User: Which surface of the target does this minibinder cover? The target is the uncharacterized 11.3 kDa protein in the lys 3' region of Haemophilus phage HP1, or possibly one domain of it.

Target sequence: MEKTQAQSLLEKLTGNLKDSVTLNVAGVDFTFIRDNAAYDQMLNDIESNNKVTPIKDYLLAIVAREQKEALLEIIHVPTLAAQLAAKVNEVFVPEIQITVKN

Starting binder, 88 residues: SRAATRRRLEATLRAVEERRRELRELGDDSAEGRRYRSLFSKLDSRIRKLLRQIDIDLDAEEVALVFFLFSLYTKQVRPYIRAVRAAQ

Model: It covers a patch of helices and loops that mixes hydrophobic and charged side chains, using its own helices 2 and 3. All structures and outcomes here are computed predictions, with no measurements behind them.

User: The first step is R46→D in binder helix 2, with L65→W and L72→I in helix 3. R46 lies near the target's like-charged K51, L65 touches target K51 and V52, and L72 meets target Y39, L43 and I46. What happens?

Model: The variant scores far below the start, which is kept. No reliable pose emerges, so contacts cannot explain the drop, though tryptophan may be too bulky here.

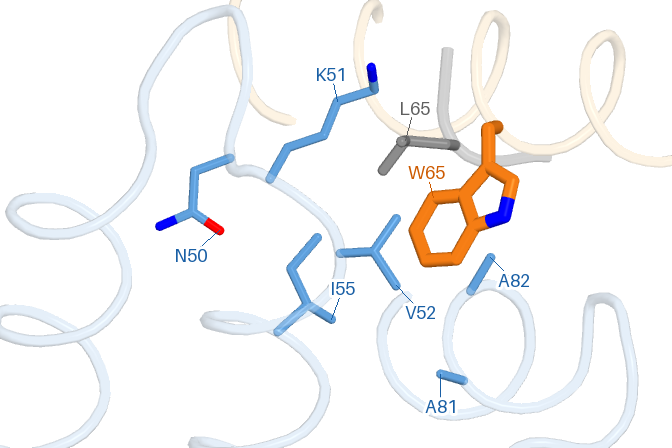
Binder L65→W near target K51, V52 and I55, with the old side chain gray, the new one orange and target residues blue. Throughout, dashed lines are the polar contacts of just the one model drawn; the text counts only contacts that most of the models share.

User: What about R82→Y in helix 3, where the arginine only grazes target I98?

Model: It is predicted to stabilize the complex, giving the best design so far. The tyrosine rests against target I98 and V100, whose hydrophobic side chains probably suit a ring better than a charged group.

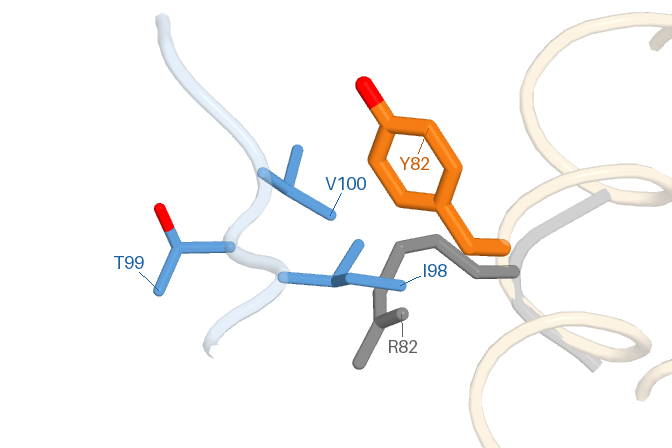
Binder R82→Y beside target I98, T99 and V100.

User: And L69→Y, in helix 3? The leucine lies against target I46.

Model: The modelled interaction is essentially unchanged, and the mutation is not kept. The tyrosine touches target I46, N50 and I55 and hydrogen-bonds to the K51 backbone. However, binder F68 loses target I46 and binder Y82 loses target I98, which may cancel the gains.

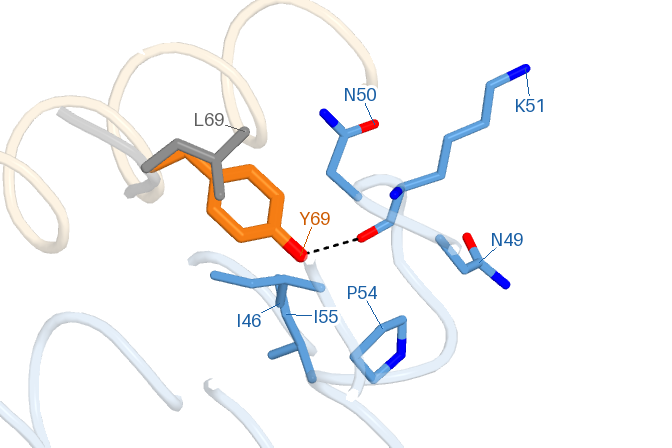
Binder L69→Y among target I46, N50, K51 and I55.

User: Suppose L69→Y comes with L65→V and L72→Q. On the target, the first leucine touches I46, the second K51 and V52, and the third Y39, L43 and I46.

Model: The modelled interaction gets much stronger, and all three are carried forward. The pose shifts: V65 sits against target V52 and I55, Y69 touches target I46 and I55 and hydrogen-bonds to the M42 backbone, and Q72 hydrogen-bonds to target Y39. In binder helix 2, K42 and L43 reach target I46, while R35 trades target E47 for N44. The smaller valine may let the helices settle differently, but no single mutation can take the credit.

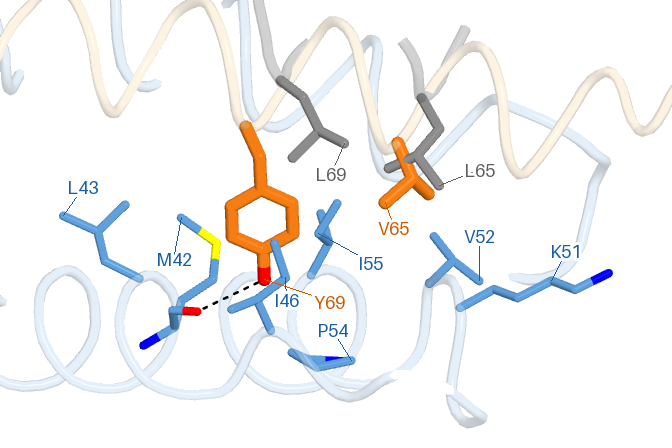
Binder L65→V and L69→Y with target M42, I46, V52 and I55.

User: Next come S45→R in helix 2, and S71→A and Y82→R in helix 3. Neither serine has a lasting target contact, and Y82 leans on target I98.

Model: Together they are predicted to destabilize the complex greatly, and are dropped. None of the new residues holds a steady contact, and binder K42, L43 and R46 lose their packing against target I46. Removing the tyrosine probably contributes, given its earlier effect alone.

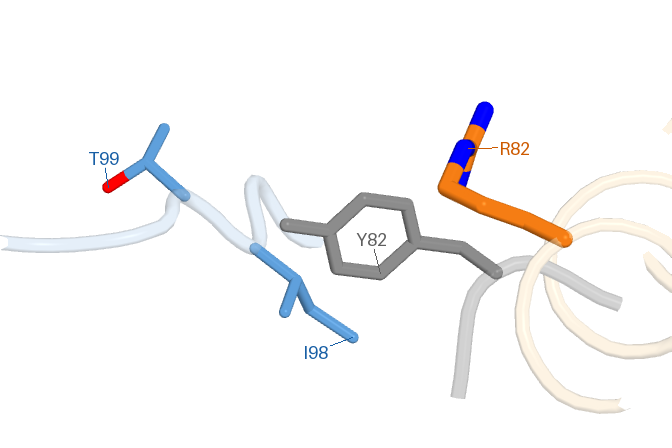
Binder Y82→R near target I98 and T99.

User: How about R35→N and R46→E in helix 2, with E61→V in helix 3? R35 forms a salt bridge with target D40 and a hydrogen bond with N44. R46 touches target I46 and bonds to the E47 and K51 backbones, while E61 touches target V52.

Model: This scores far below the best design so far. N35 only brushes target N44, V61 meets target P78, and E46 forms a salt bridge with target K51. That new charge pair apparently cannot make up for the bonds the arginines supplied.

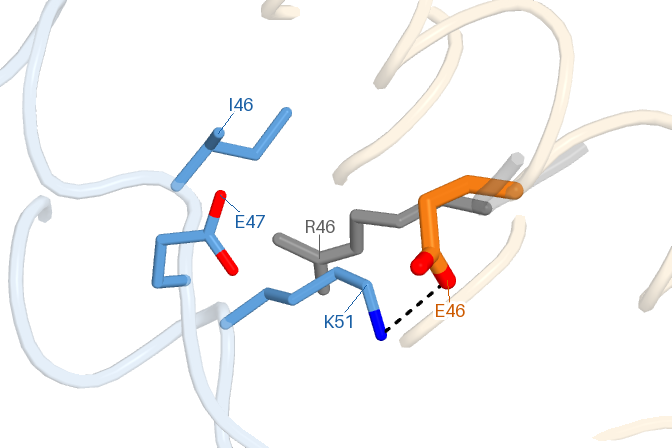
Binder R46→E with target I46, E47 and K51.

User: What do V65→L, Y73→W and K75→F do in helix 3? V65 touches target V52 and I55. Y73 touches target L43 and I46 and bonds to the former's backbone, and K75 bonds to the backbone of target V93.

Model: The modelled interaction gets much weaker, so none is kept. The binder cannot be placed with confidence, which leaves crowding by the larger side chains as only a guess.

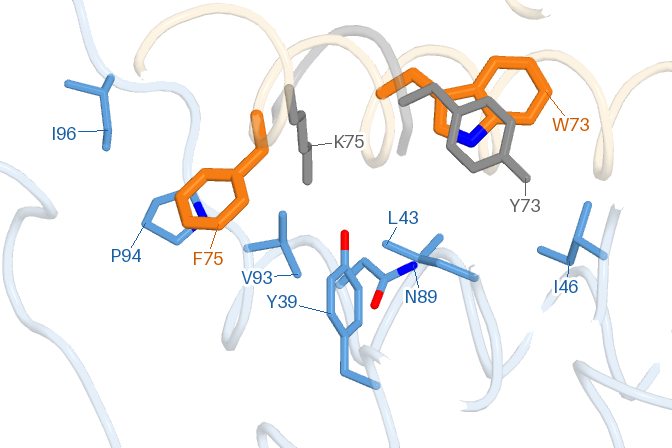
Binder K75→F and Y73→W near target L43, I46 and V93.

User: And R46→Q alone, replacing the arginine that reaches target I46 and the E47 and K51 backbones?

Model: It is predicted to destabilize the complex sharply and is discarded. Glutamine lies against target N50 instead, binder K42 and L43 leave target I46, and binder R35 loses its bond to target N44. Arginine's reach and multiple hydrogen-bond donors likely hold helix 2 in position.

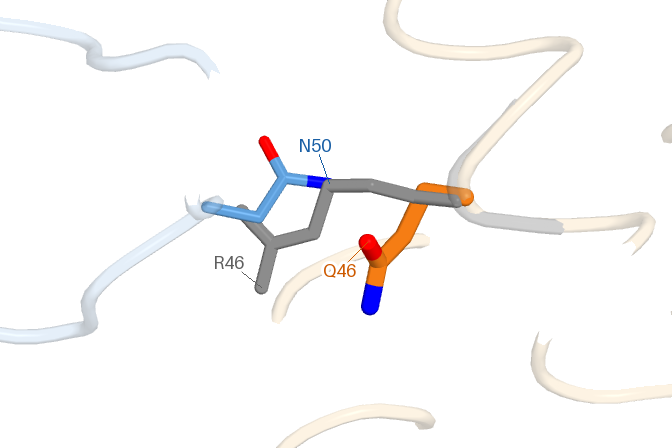
Binder R46→Q beside target N50, with the old binder laid onto the new pose.

User: Another step combines L43→N, R46→V and D59→L. Binder L43 and R46 both touch target I46, R46 makes those backbone bonds, and D59, in a loop, forms a salt bridge with target K51.

Model: The result scores far below the best design so far. N43 barely reaches target N50, V46 touches target N49 and N50, and L59 has no stable partner. Giving up packing, backbone bonds and a charge pair at once plausibly explains it.

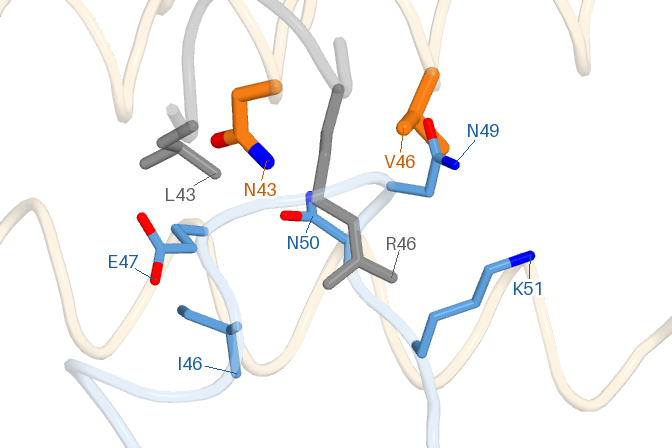
Binder R46→V and L43→N with target I46, N49, N50 and K51.

User: What of S45→R, Y73→F and K75→I? S45 has no regular partner, Y73 touches target L43 and I46 with a backbone bond to the former, and K75 bonds to target V93's backbone.

Model: They score above the best design so far, and all three stay. F73 keeps the packing without the hydrogen bond, I75 skims target V93, R45 still has no partner, and binder E61 gains target T79. The two lost bonds seem dispensable, but the contacts do not clearly explain the gain.

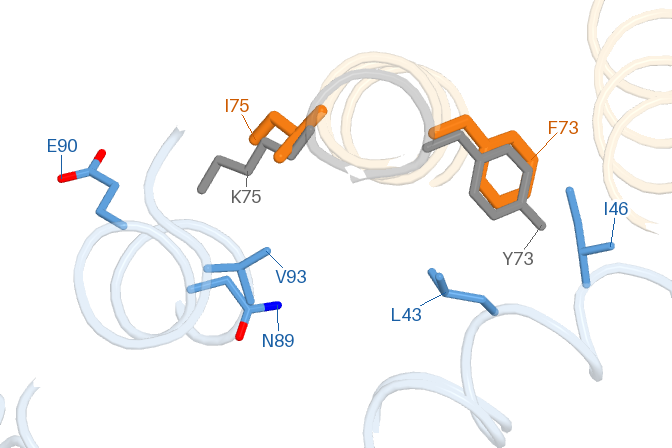
Binder Y73→F and K75→I near target L43, I46 and V93.

User: How does L39→I fare in helix 2? The leucine lightly touches target L43, N44 and I46.

Model: The modelled interaction gets weaker, so leucine stays. Isoleucine only grazes target E47, binder R35 switches from target N44 to E47, and binder K42 loses its packing on target I46 and its salt bridge with E47. Branching nearer the backbone may nudge the helix out of place.

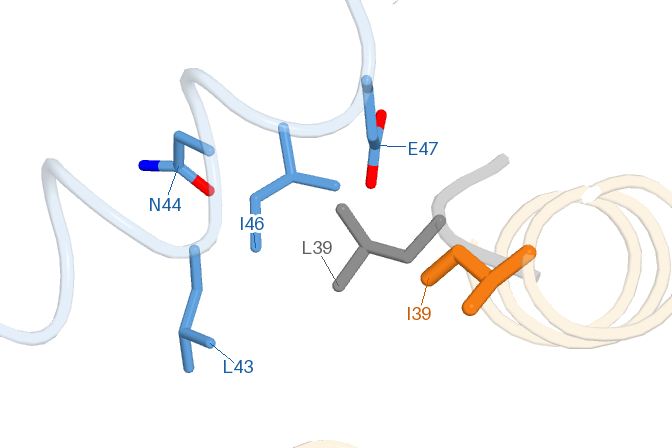
Binder L39→I with target L43, N44, I46 and E47.

User: Consider Y69→L, F73→Y and Y82→R. Y69 currently touches target I46, F73 target L43 and I46, and Y82 target I98.

Model: This set is predicted to destabilize the complex severely and is not retained. The pose shifts, with L69 still on target I46 but Y73 hardly reaching target I46 and E47. R82 hydrogen-bonds to target Q97 and the I98 backbone, which seemingly does not replace the lost aromatic packing.

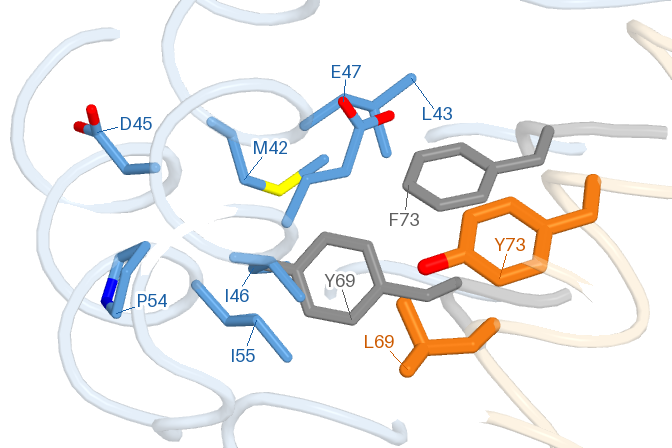
Binder Y69→L and F73→Y near target L43, I46, E47 and I55.

User: What about V65→K, where the valine sits against target V52 and I55?

Model: It scores far below the best design so far. Lysine makes only glancing contact with target I55 and A82. A long, charged side chain probably fits poorly in this compact hydrophobic spot.

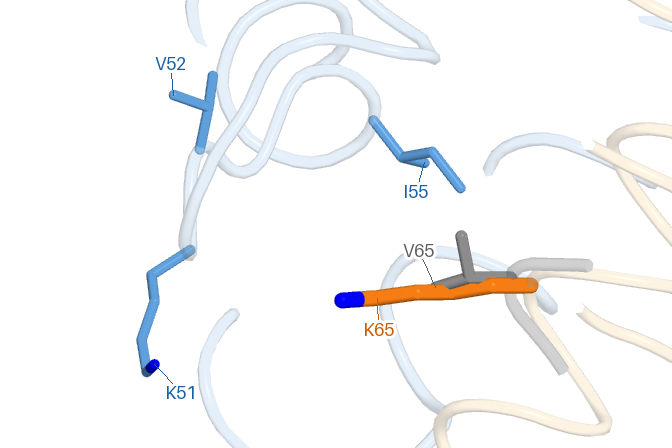
Binder V65→K beside target K51, V52 and I55.

User: And E61→V by itself? The glutamate touches target V52 and T79 and hydrogen-bonds to the T79 backbone.

Model: The modelled interaction gets weaker, and glutamate is retained. Valine touches target V52 and P78, but its side chain cannot hydrogen-bond, which is the likely cost.

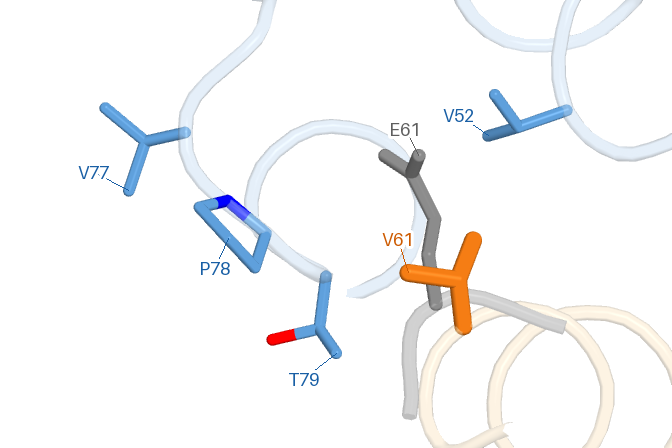
Binder E61→V with target V52, P78 and T79.

User: What happens with Y69→F, where the tyrosine rests on target I46?

Model: It scores below the best design so far. Phenylalanine touches target M42, L43, I46 and I55, yet binder Q72 loses a hydrogen bond to target N89. The hydroxyl may help position helix 3, though the contacts do not show how.

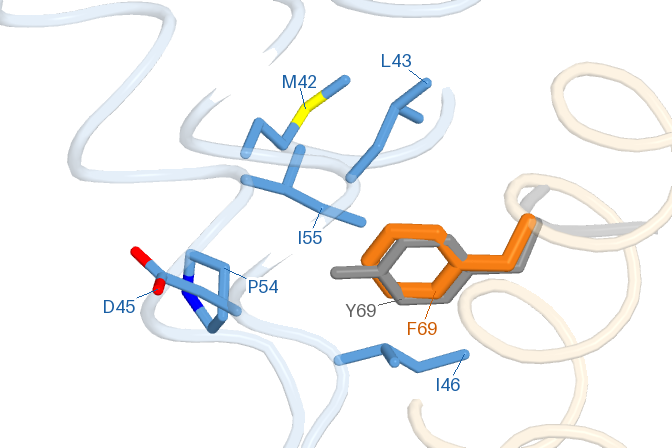
Binder Y69→F among target M42, L43, I46 and I55.

User: Take R8→E, R20→K and Q72→P. Both arginines are in helix 1 without persistent target contacts, while Q72 lies against target Y39 and hydrogen-bonds to it and N89.

Model: The modelled interaction gets far weaker, and the set is dropped. There is no dependable pose to inspect. Proline is the natural suspect, since it disrupts helices and cannot make glutamine's bonds, but this step does not isolate it.

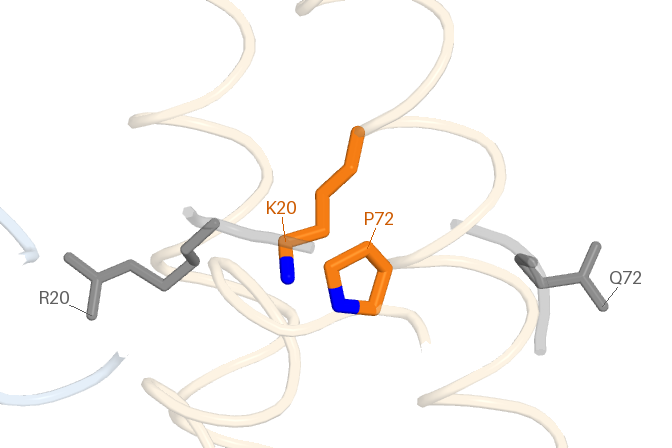
Binder Q72→P and R20→K, with the old binder laid onto the new pose and no target residue close enough to draw.

User: How about V65→L, Y69→L and Y82→R? V65 touches target V52 and I55, Y69 target I46, and Y82 target I98.

Model: They are predicted to destabilize the complex greatly and are not kept. L65 meets target K51 and V52 but misses I55, while L69 and R82 keep their predecessors' partners. Binder R35 and L39 return to target E47, suggesting a slide back toward the starting arrangement.

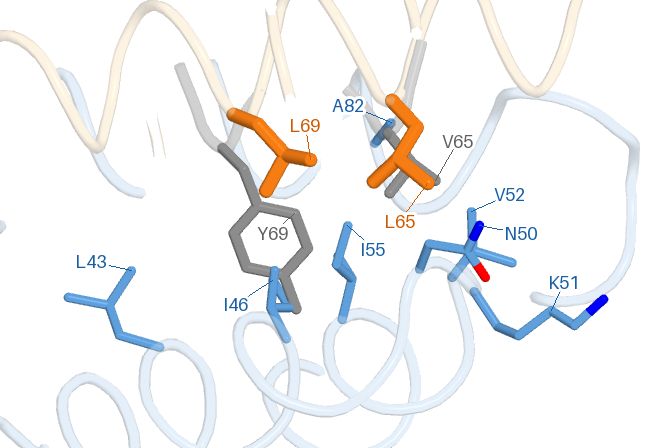
Binder V65→L and Y69→L with target I46, K51, V52 and I55.

User: Which design is best overall?

Model: The one carrying S45→R, L65→V, L69→Y, L72→Q, Y73→F, K75→I and R82→Y. It scores far above the start, and its interface is predicted with confidence.

Its sequence is: SRAATRRRLEATLRAVEERRRELRELGDDSAEGRRYRSLFSKLDRRIRKLLRQIDIDLDAEEVAVVFFYFSQFTIQVRPYIYAVRAAQ

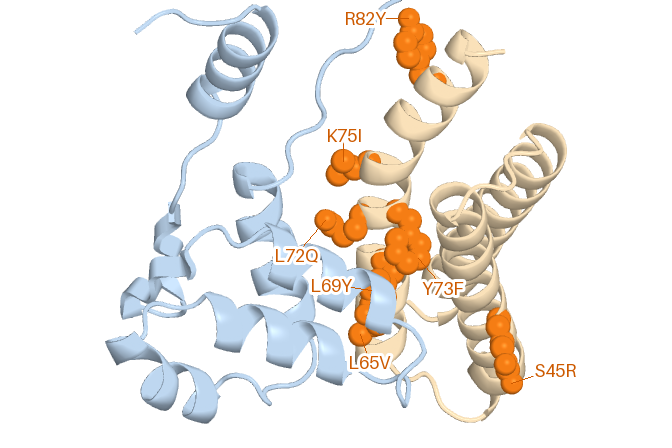
The whole final complex, with the target pale blue, the binder pale orange and side chains that differ from the start as orange spheres.

User: So what does this target want from a binder?

Model: The predictions favor a hydrophobic face on binder helix 3: compact V65 against target V52 and I55, F68 against target M42, I55, A85 and A86, and the rings of Y69 and F73 around target I46. Tyrosine is preferred to phenylalanine at binder position 69, although it brings no gain over leucine when introduced alone. Farther along, binder Y82 covers target I98.

They also favor polar side chains that hydrogen-bond around this core: binder Q72 to target Y39 and N89, E61 to the target's T79 backbone, R46 to its K51 backbone, and R35 to its N44. Salt bridges join binder K42 to target E47 and binder R78 to target E95, though these positions, like F68, are never varied.

Single mutations argue against lysine at binder position 65, glutamine at 46, valine at 61 and isoleucine at 39. Larger hydrophobic residues at 65 and proline at 72 also look unfavorable, but that evidence comes only from combined mutations.